Minibinder design against a Micromonosporaceae histidine phosphatase family protein

A helical tryptophan, set among other aromatic side chains, was the most distinctive residue of the site on this target, a histidine phosphatase family protein from Micromonosporaceae. The binder had 82 residues. All structures and binding effects described here were computed rather than measured.

Target sequence: MARTLLYLVRHGEQDPALGHSTDGGLSERGRRQADRLGRRLADDVLDHAPQPDEDAVGLRAAVDHFGADSAEDRYELVVTHNFVIGWFVRHVLDAPTWRWMSLNQENCGLTIVRWDTNRPPALVCFNDIGHL

Starting binder: GEVVKVDPEFAIIPLSRNAIDSYTVTVKDENGKILHAAHIFDANVIAIDPRFLEKGKTYDLTVTLFDKNGVIEEFELTVEVE

Predicted starting complex, target first:
């Protein structure tokens, strides 16, 4: 049976003057962060997945999707927000529900979660900023 | 104030602004009693500690937003816990 690696990335720093645009909201520093992350991941073949809805129903649906058995190894990338990543990490570690508030990461920090068939999920790394 | 519904397991409220420095939030019950207050840095959503929330109850929040120069906005919300 195969494994799934989920790469969770907090989006780059945003420029408040540009508003909430998903296309052009990054500050100059945010663009540099994204470029450095891109170089870090250049040798990985990752399928981009949409970020989950930011409520308990949406987050549990995303966990079910990424944790589902697969015939092939899967490598997926989600660009999302700080607290969404914290919720996933909290879930993987089976910590008390409120603990997602105590898990913080940098813009373009890298977190990796792994599901292996018939094993509990594992946190491979959290908020790795070696590329920044 | 605005009335917002939240999930007690993942209680977040989007901010109207991005890239603030920090915010304070004060959570009050329906009688005006302060249950909790926090100062949160480096965040673009209002996060509410679910330990202070009960399903089916309503809470009043006072939020103050800060940038590096000081207060930029203050507002109140009413939160309904689902």
């Amino acid at each position: 049976m195969a494994r799934t690696l989920l790469y969770l990335v907090r989006h780059g720093e945003q420029d408040p003057a540009l508003g909430h645009s998903t296309d052009g909201g990054l500050s100059e520093r945010g663009r540099r962060q994204a470029d450095r992350l891109g170089r870090r991941l250049a040798d990985d073949v990752l399928d981009h997945a949409p970020q989950p809805d930011e409520d308990a129903v949406g987050l549990r649906a995303a966990v079910d999707h990424f944790g589902a058995d697969s015939a092939e190894d899967r490598y997926e990338l989600v660009v999302t927000h700080n607290f969404v990543i914290g919720w996933f990490v909290r879930h993987v570690l089976d910590a008390p529900t409120w603990r997602w508030m105590s898990l913080n990461q940098e813009n373009c920090g890298l977190t990796i979660v792994r599901w292996d068939t018939n094993r509990p999920p594992a946190l491979v790394c959290f908020n790795d900023i070696g590329h920044l | 104030g605005e009335v917002v519904k939240v999930d007690p397991e993942f209680a977040i409220i989007p901010l109207s602004r991005n890239a603030i420095d920090s915010y304070t939030v004060t959570v009050k019950d329906e009688n005006g009693k302060i249950l909790h207050a926090a100062h949160i840095f480096d965040a673009n959503v209002i996060a509410i500690d679910p330990r202070f929330l009960e399903k089916g109850k309503t809470y009043d929040l006072t939020v103050t937003l800060f940038d590096k120069n000081g207060v930029i906005e203050e507002f109140e919300l009413t939160v309904e816990v689902e």

That tryptophan was the target's Trp100. In the starting model, the binder's Phe10 lay against it and the target's Phe83 and Trp87, while other binder loops reached the target's His20, Arg60 and Trp98. Each step made one or more changes to the current lead, the best design so far, which at first was the starting binder.

Step 1 combined N44V, I48L and R51F, all in binder loops. Asn44 had grazed the target's His11, Gln14 and His81, Ile48 had brushed Trp100 and Met101, and Arg51 had rested on Trp98. The variant was predicted to bind worse and was dropped. It had no reliable pose, and no single change could be blamed.

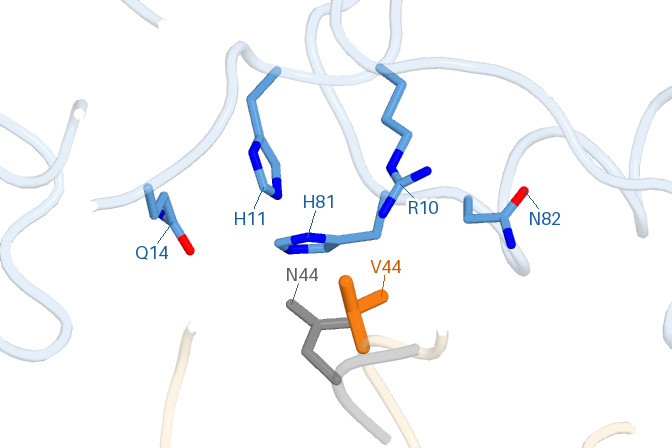
N44V overlaid on the earlier pose near target His11, Gln14 and His81, with the old side chain gray, the new one orange and target residues blue. Dashes in these pictures mark polar contacts in a single prediction; some don't hold up in repeat predictions, and the text doesn't count them.

Step 2 tried D7Q. The binder's loop residue Asp7 had leaned on the target's Ala56 and hydrogen-bonded to its backbone. Binding was expected to stay about level with the current lead, which was retained. Glutamine kept both interactions, suggesting that they needed no negative charge, although the binder's Ala43 lost touch with target Phe83.

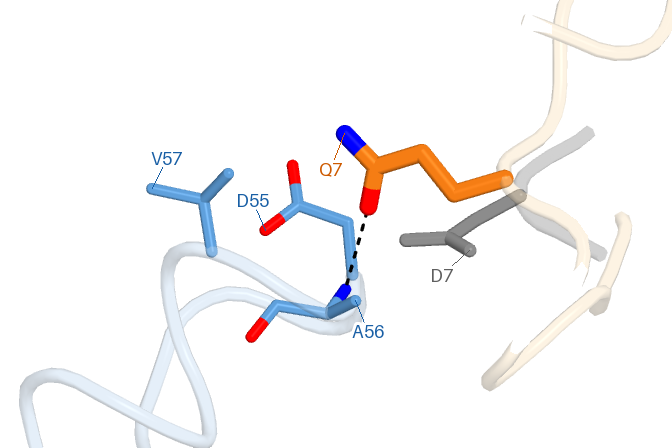
D7Q beside target Asp55, Ala56 and Val57.

Step 3 made the loop change D49N, where aspartate had lain against the target's Met101. It was predicted to be unfavorable for binding and was set aside. The model could not place the variant with confidence. Asparagine is similar in size but uncharged, and the methionine contact did not explain why that mattered.

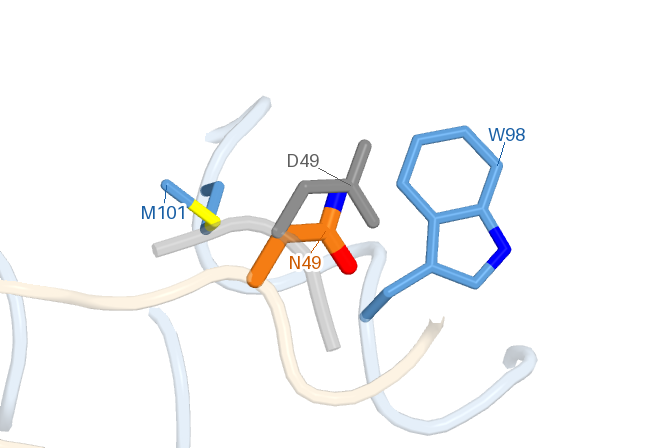
D49N near target Trp98 and Met101.

Step 4 introduced E9K. The binder's loop residue Glu9 had formed a salt bridge with the target's Arg60, touched Thr97 and made a backbone hydrogen bond to Trp100. Set against the current lead, the variant was a weaker binder in the model and was discarded. Its pose was uncertain, probably because lysine replaced attraction to Arg60 with repulsion.

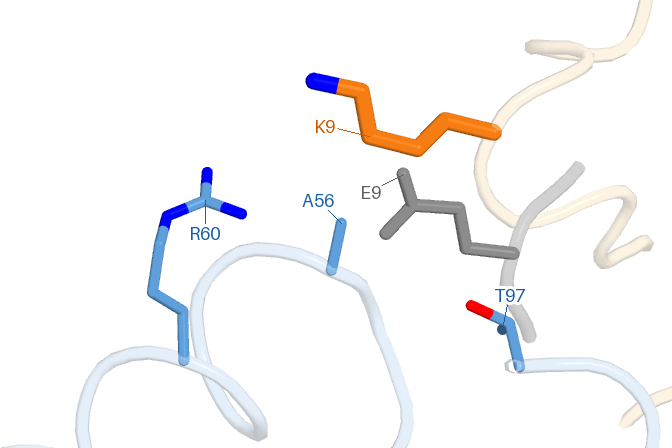
E9K with target Ala56, Arg60 and Thr97.

Step 5 tested R51G, removing the loop side chain that had rested on the target's Trp98. Next to the current lead, the variant was predicted to bind worse and was not kept. No dependable pose emerged. Arginine can lay its flat, charged end across an aromatic ring, and glycine presumably gave up that support while loosening the loop.

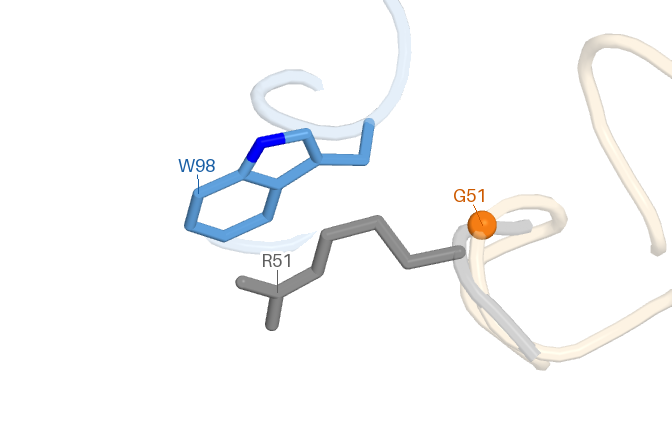
R51G overlaid on the earlier pose beside target Trp98.

Step 6 applied L15M to a binder loop residue with no steady target contact. In silico, the change lowered affinity, so leucine stayed. The binding arrangement became uncertain, a result the contacts did not explain.

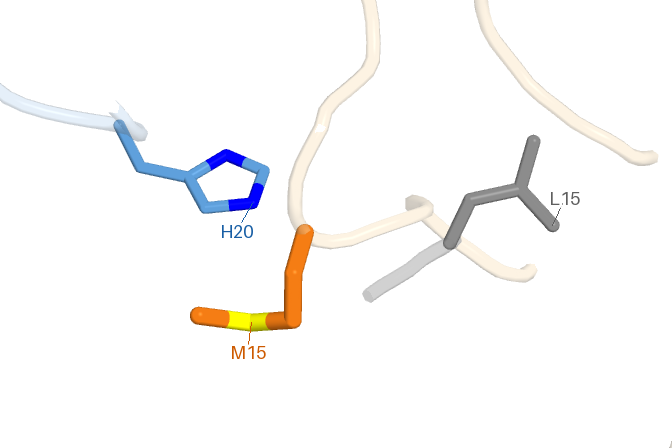
L15M overlaid on the earlier pose near target His20.

Step 7 joined the strand changes V45P and A47K to the loop change R51K. Val45 had touched the target's Phe83, Ala47 both Phe83 and Trp100, and Arg51 Trp98. The variant was dropped, with weaker predicted binding and no trustworthy pose. Proline may have disrupted the strand, or lysine at 47 may have crowded the aromatic rings, but the effects were not separated.

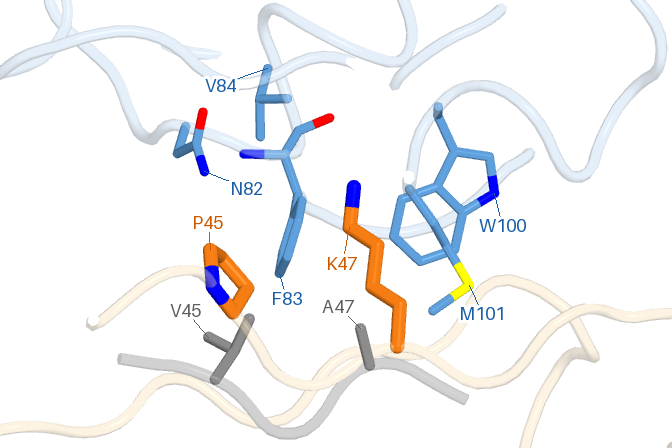
A47K and V45P overlaid on the earlier pose near target Phe83, Trp100 and Met101.

Step 8 made V45H, replacing the strand valine that had touched the target's Phe83. Binding was expected to increase greatly, and the variant became the current lead. Histidine kept the Phe83 contact, settled against the target's His81 and hydrogen-bonded to it. Its polar ring likely suited this boundary between greasy and polar surface, where valine could offer only nonpolar contact.

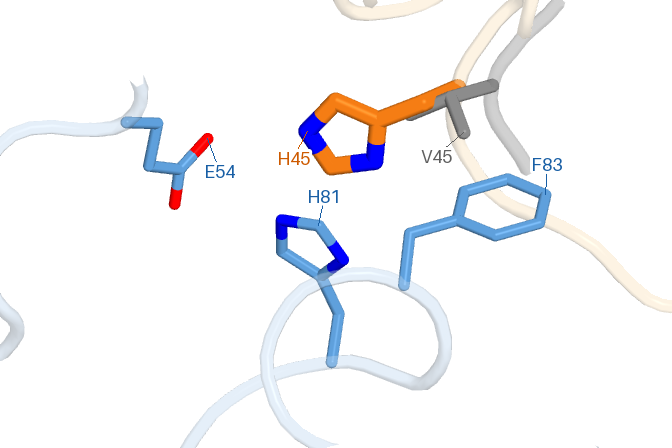
V45H among target Glu54, His81 and Phe83.

Step 9 paired the loop changes D7Q and R17K. Asp7 had touched the target's Asp55 and Ala56 and hydrogen-bonded to the Ala56 backbone, while Arg17 had no steady partner. The pair was predicted to be unfavorable for binding and was rejected. Gln7 bonded to the backbones of both Ala56 and Val57, the binder's Phe10 gained contact with Ala56, and Lys17 found no partner. These contacts did not account for the decline.

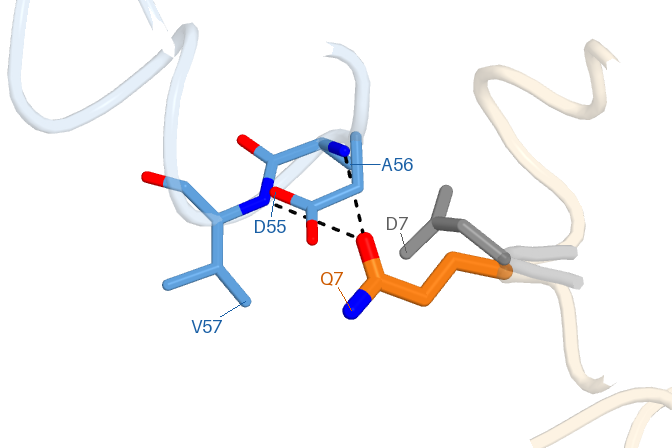
D7Q alongside target Asp55, Ala56 and Val57.

Step 10 tried L15Y at the loop leucine, which still had no steady target contact. Set against the current lead, the variant was a far weaker binder by prediction and was discarded. It could not be positioned reliably. Since methionine had also fared badly, leucine's particular shape may have supported the binder's loop near the target's His20.

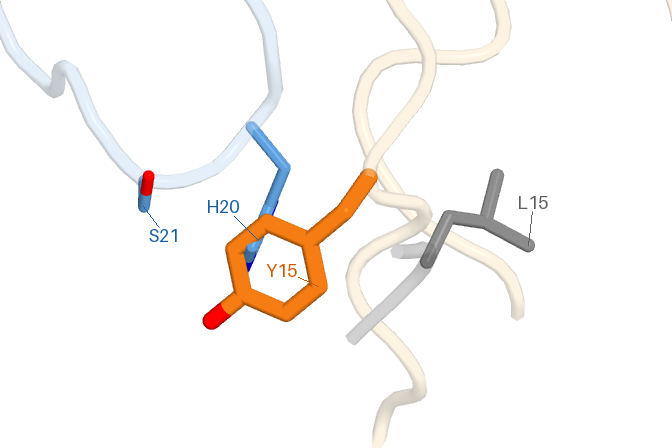
L15Y overlaid on the earlier pose near target His20 and Ser21.

Step 11 combined the loop changes D7Q and A43P. Asp7 had engaged the target's Asp55 and Ala56, and Ala43 had touched Phe83. The variant was predicted to bind better than the current lead and replaced it. Gln7 hydrogen-bonded to the Ala56 and Val57 backbones, Pro43 only grazed the target's Arg10, and the binder's Asp42 lost its salt bridge to that arginine. Proline may have stiffened the loop leading to His45, but it was never tested alone.

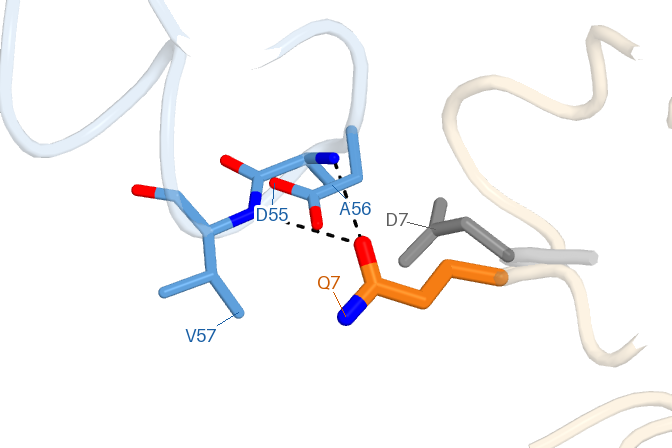
D7Q next to target Asp55, Ala56 and Val57.

Step 12 brought together the loop changes Q7H and P50I. Gln7 had bonded to the backbones of the target's Ala56 and Val57, and Pro50 had nestled against Trp98 and Trp100. In silico, affinity fell sharply, and neither change was kept. No convincing pose was found. Proline fixes a loop's shape and sits well on aromatic faces, so its loss was a plausible cause, as was losing glutamine's flexible reach.

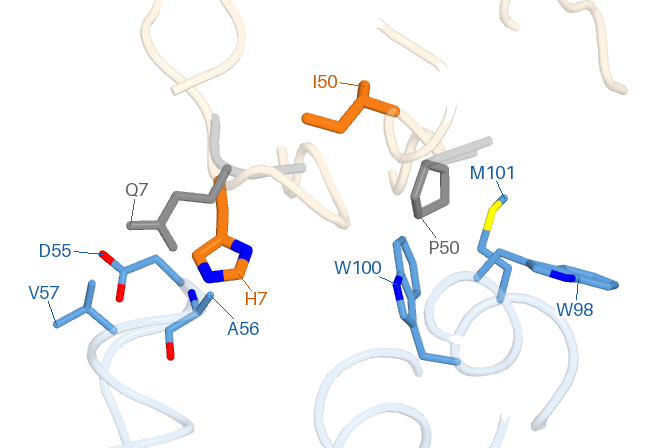
Q7H and P50I overlaid on the earlier pose with target Ala56, Val57, Trp98 and Trp100.

Step 13 made H36N and A38K in a binder strand and L53V in a loop. None of the old residues had steadily touched the target. The variant was a keeper, predicted to bind better, and became the current lead. Lys38 reached the target's Met101 and the binder's Arg17 gained a backbone hydrogen bond to target His20, while Asn36 and Val53 made no steady contact. Lysine's long hydrocarbon stem may have suited methionine, though the gain belonged to the three changes together.

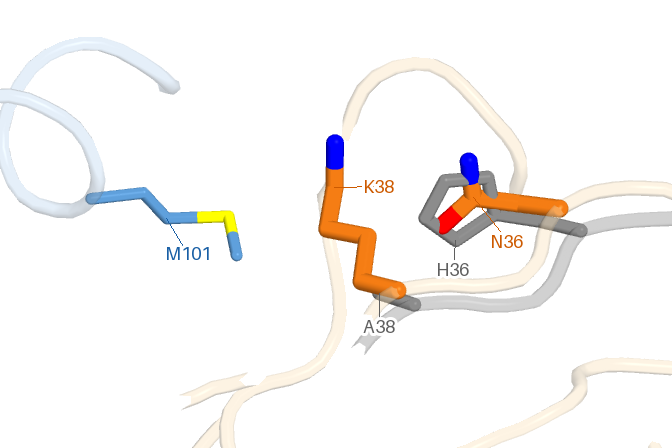
A38K and H36N with target Met101.

Step 14 combined H45Y and R51M. The strand residue His45 had lain against the target's His81 and Phe83, by now hydrogen-bonding to Glu54, and the loop residue Arg51 had rested on Trp98. Binding was expected to decrease steeply, and the current lead stood. The variant lacked a credible pose. Tyrosine's extra length or methionine's lack of charge could have contributed.

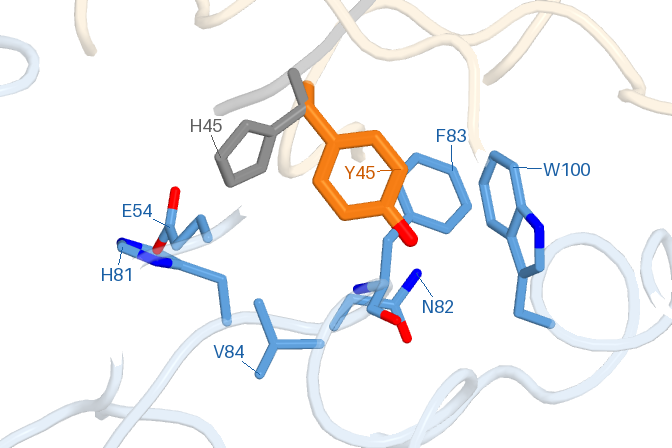
H45Y overlaid on the earlier pose among target Glu54, His81 and Phe83.

Step 15 repeated R51G on the current lead, where Arg51 still lay on the target's Trp98. It was predicted to be highly unfavorable for binding and was dropped. The pose was again unresolved, suggesting that gains elsewhere had not made this arginine dispensable.

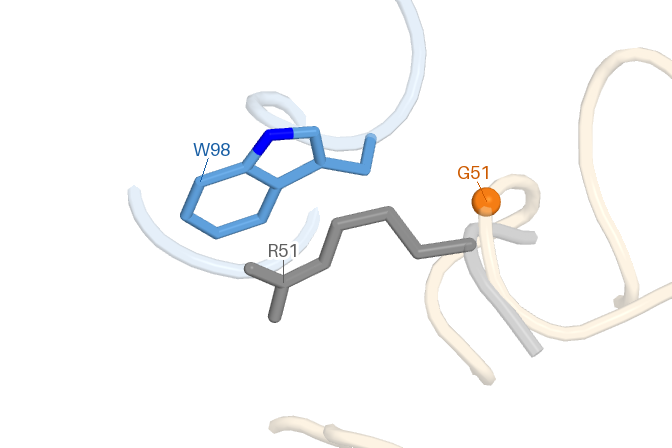
R51G overlaid on the earlier pose next to target Trp98.

Step 16 made the loop changes F10I and S16H. Phe10 had sat among the target's Glu54, Asp55, Leu59, Phe83, Val84, Trp87 and Trp100, while Ser16 had only skimmed His20. Set against the current lead, the variant was a much weaker binder in the model and was rejected. Ile10 reached only Ala56, Leu59 and Trp87, and His16 had no steady partner. The binder's Ile40 and Asp42 also lost target Phe83, and its Glu9 lost Ala56. Isoleucine probably underfilled the aromatic pocket, although S16H may have shared the cost.

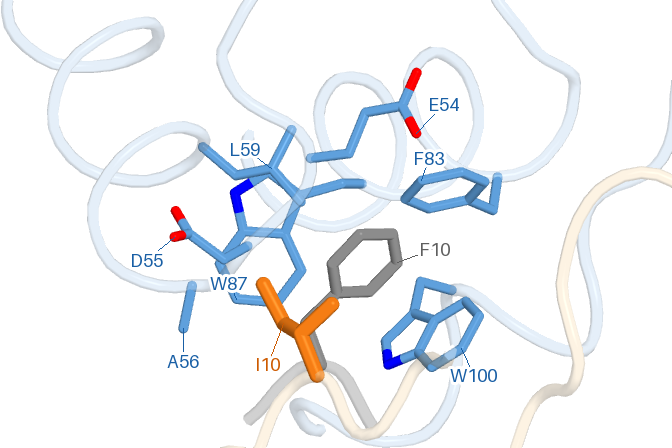
F10I among target Ala56, Leu59, Phe83, Trp87 and Trp100.

Step 17 combined F10H, I12V and P50F. Phe10 had filled that pocket, the strand residue Ile12 had touched the target's Trp100, and Pro50 had met Trp98 and Trp100. Next to the current lead, the variant was predicted to bind far worse and was discarded. Its placement was unreliable. All three changes altered contacts with Trp100, and a polar histidine, shorter valine or bulkier phenylalanine could each have spoiled the fit.

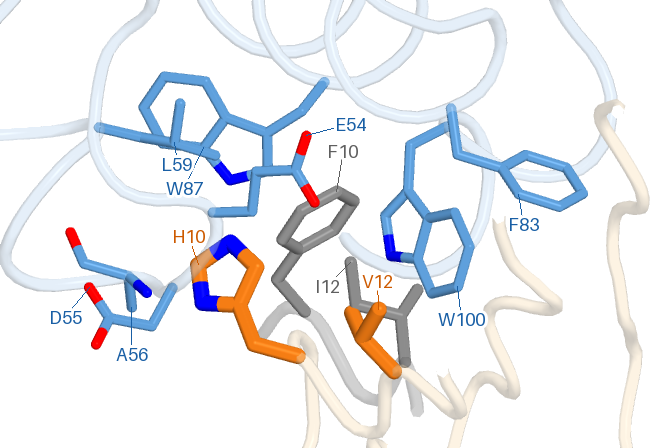
F10H and I12V overlaid on the earlier pose near target Phe83, Trp87 and Trp100.

Step 18 made L15G, R17M and A19E in one binder loop. Leu15 and Arg17 had made backbone hydrogen bonds to the target's His20, and Ala19 had brushed Pro16. In silico, affinity dropped substantially, so the current lead remained. The model settled on no reliable pose. Backbone bonds depend on loop shape, which these changes may jointly have disturbed.

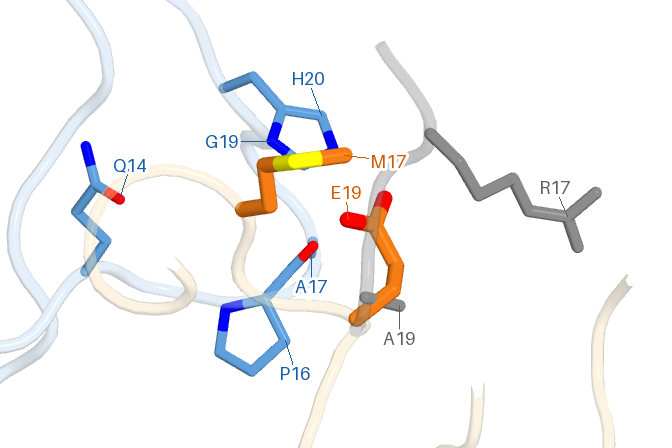
A19E and R17M overlaid on the earlier pose near target Pro16, Gly19 and His20.

Step 19 combined Q7D, S16K and H45Y. Gln7 had touched and hydrogen-bonded to the target's Ala56, Ser16 had skimmed His20, and His45 had engaged Glu54, His81 and Phe83. The variant was dropped, with weaker predicted binding. Asp7 barely reached Ala56 and Lys16 had no steady partner, but Tyr45 preserved histidine's contacts and the binder's Asn18 gained a bond to the backbone of target Ala17. The lost grip on Ala56 may have mattered, though no change was isolated.

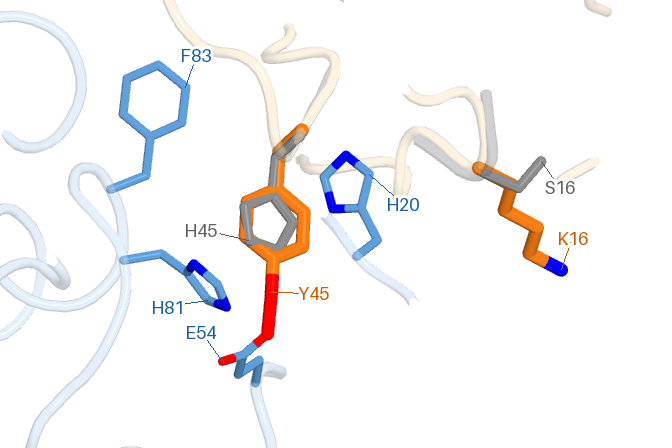
H45Y and S16K with target His20, Glu54, His81 and Phe83.

The best design overall came from step 13 and carried D7Q, H36N, A38K, A43P, V45H and L53V. It was predicted to bind far better than the starting binder, with a confidently modelled interface.

Final binder: GEVVKVQPEFAIIPLSRNAIDSYTVTVKDENGKILNAKHIFDPNHIAIDPRFVEKGKTYDLTVTLFDKNGVIEEFELTVEVE

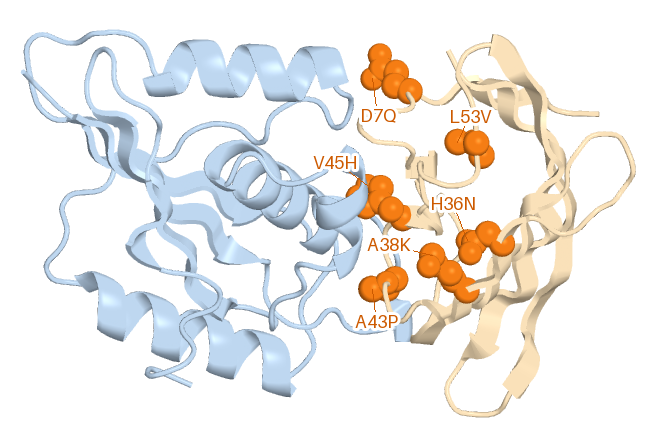
The final complex, with the target pale blue, the binder pale orange and side chains that differ from the start as orange spheres.

The predictions favored a binder that covered the target's aromatic surface and met its polar rim. At binder position 10 they favored phenylalanine, filling the pocket by target Phe83, Trp87 and Trp100, with Ile12, a small Ala47 and a rigid Pro50 also against Trp100, although none of these was tested alone. Single changes gave firmer support for histidine at 45, packing and hydrogen-bonding near target Glu54, His81 and Phe83, glutamate at 9 opposite Arg60, and arginine at 51 on Trp98. They also favored keeping Leu15 and Asp49, for less evident reasons. Gln7, Lys38 and Pro43 appeared in improvements only alongside other changes. The models argued against a positive charge facing target Arg60, against stripping the side chain from binder position 51, and against assuming that a similar residue or one with little contact was safe to swap.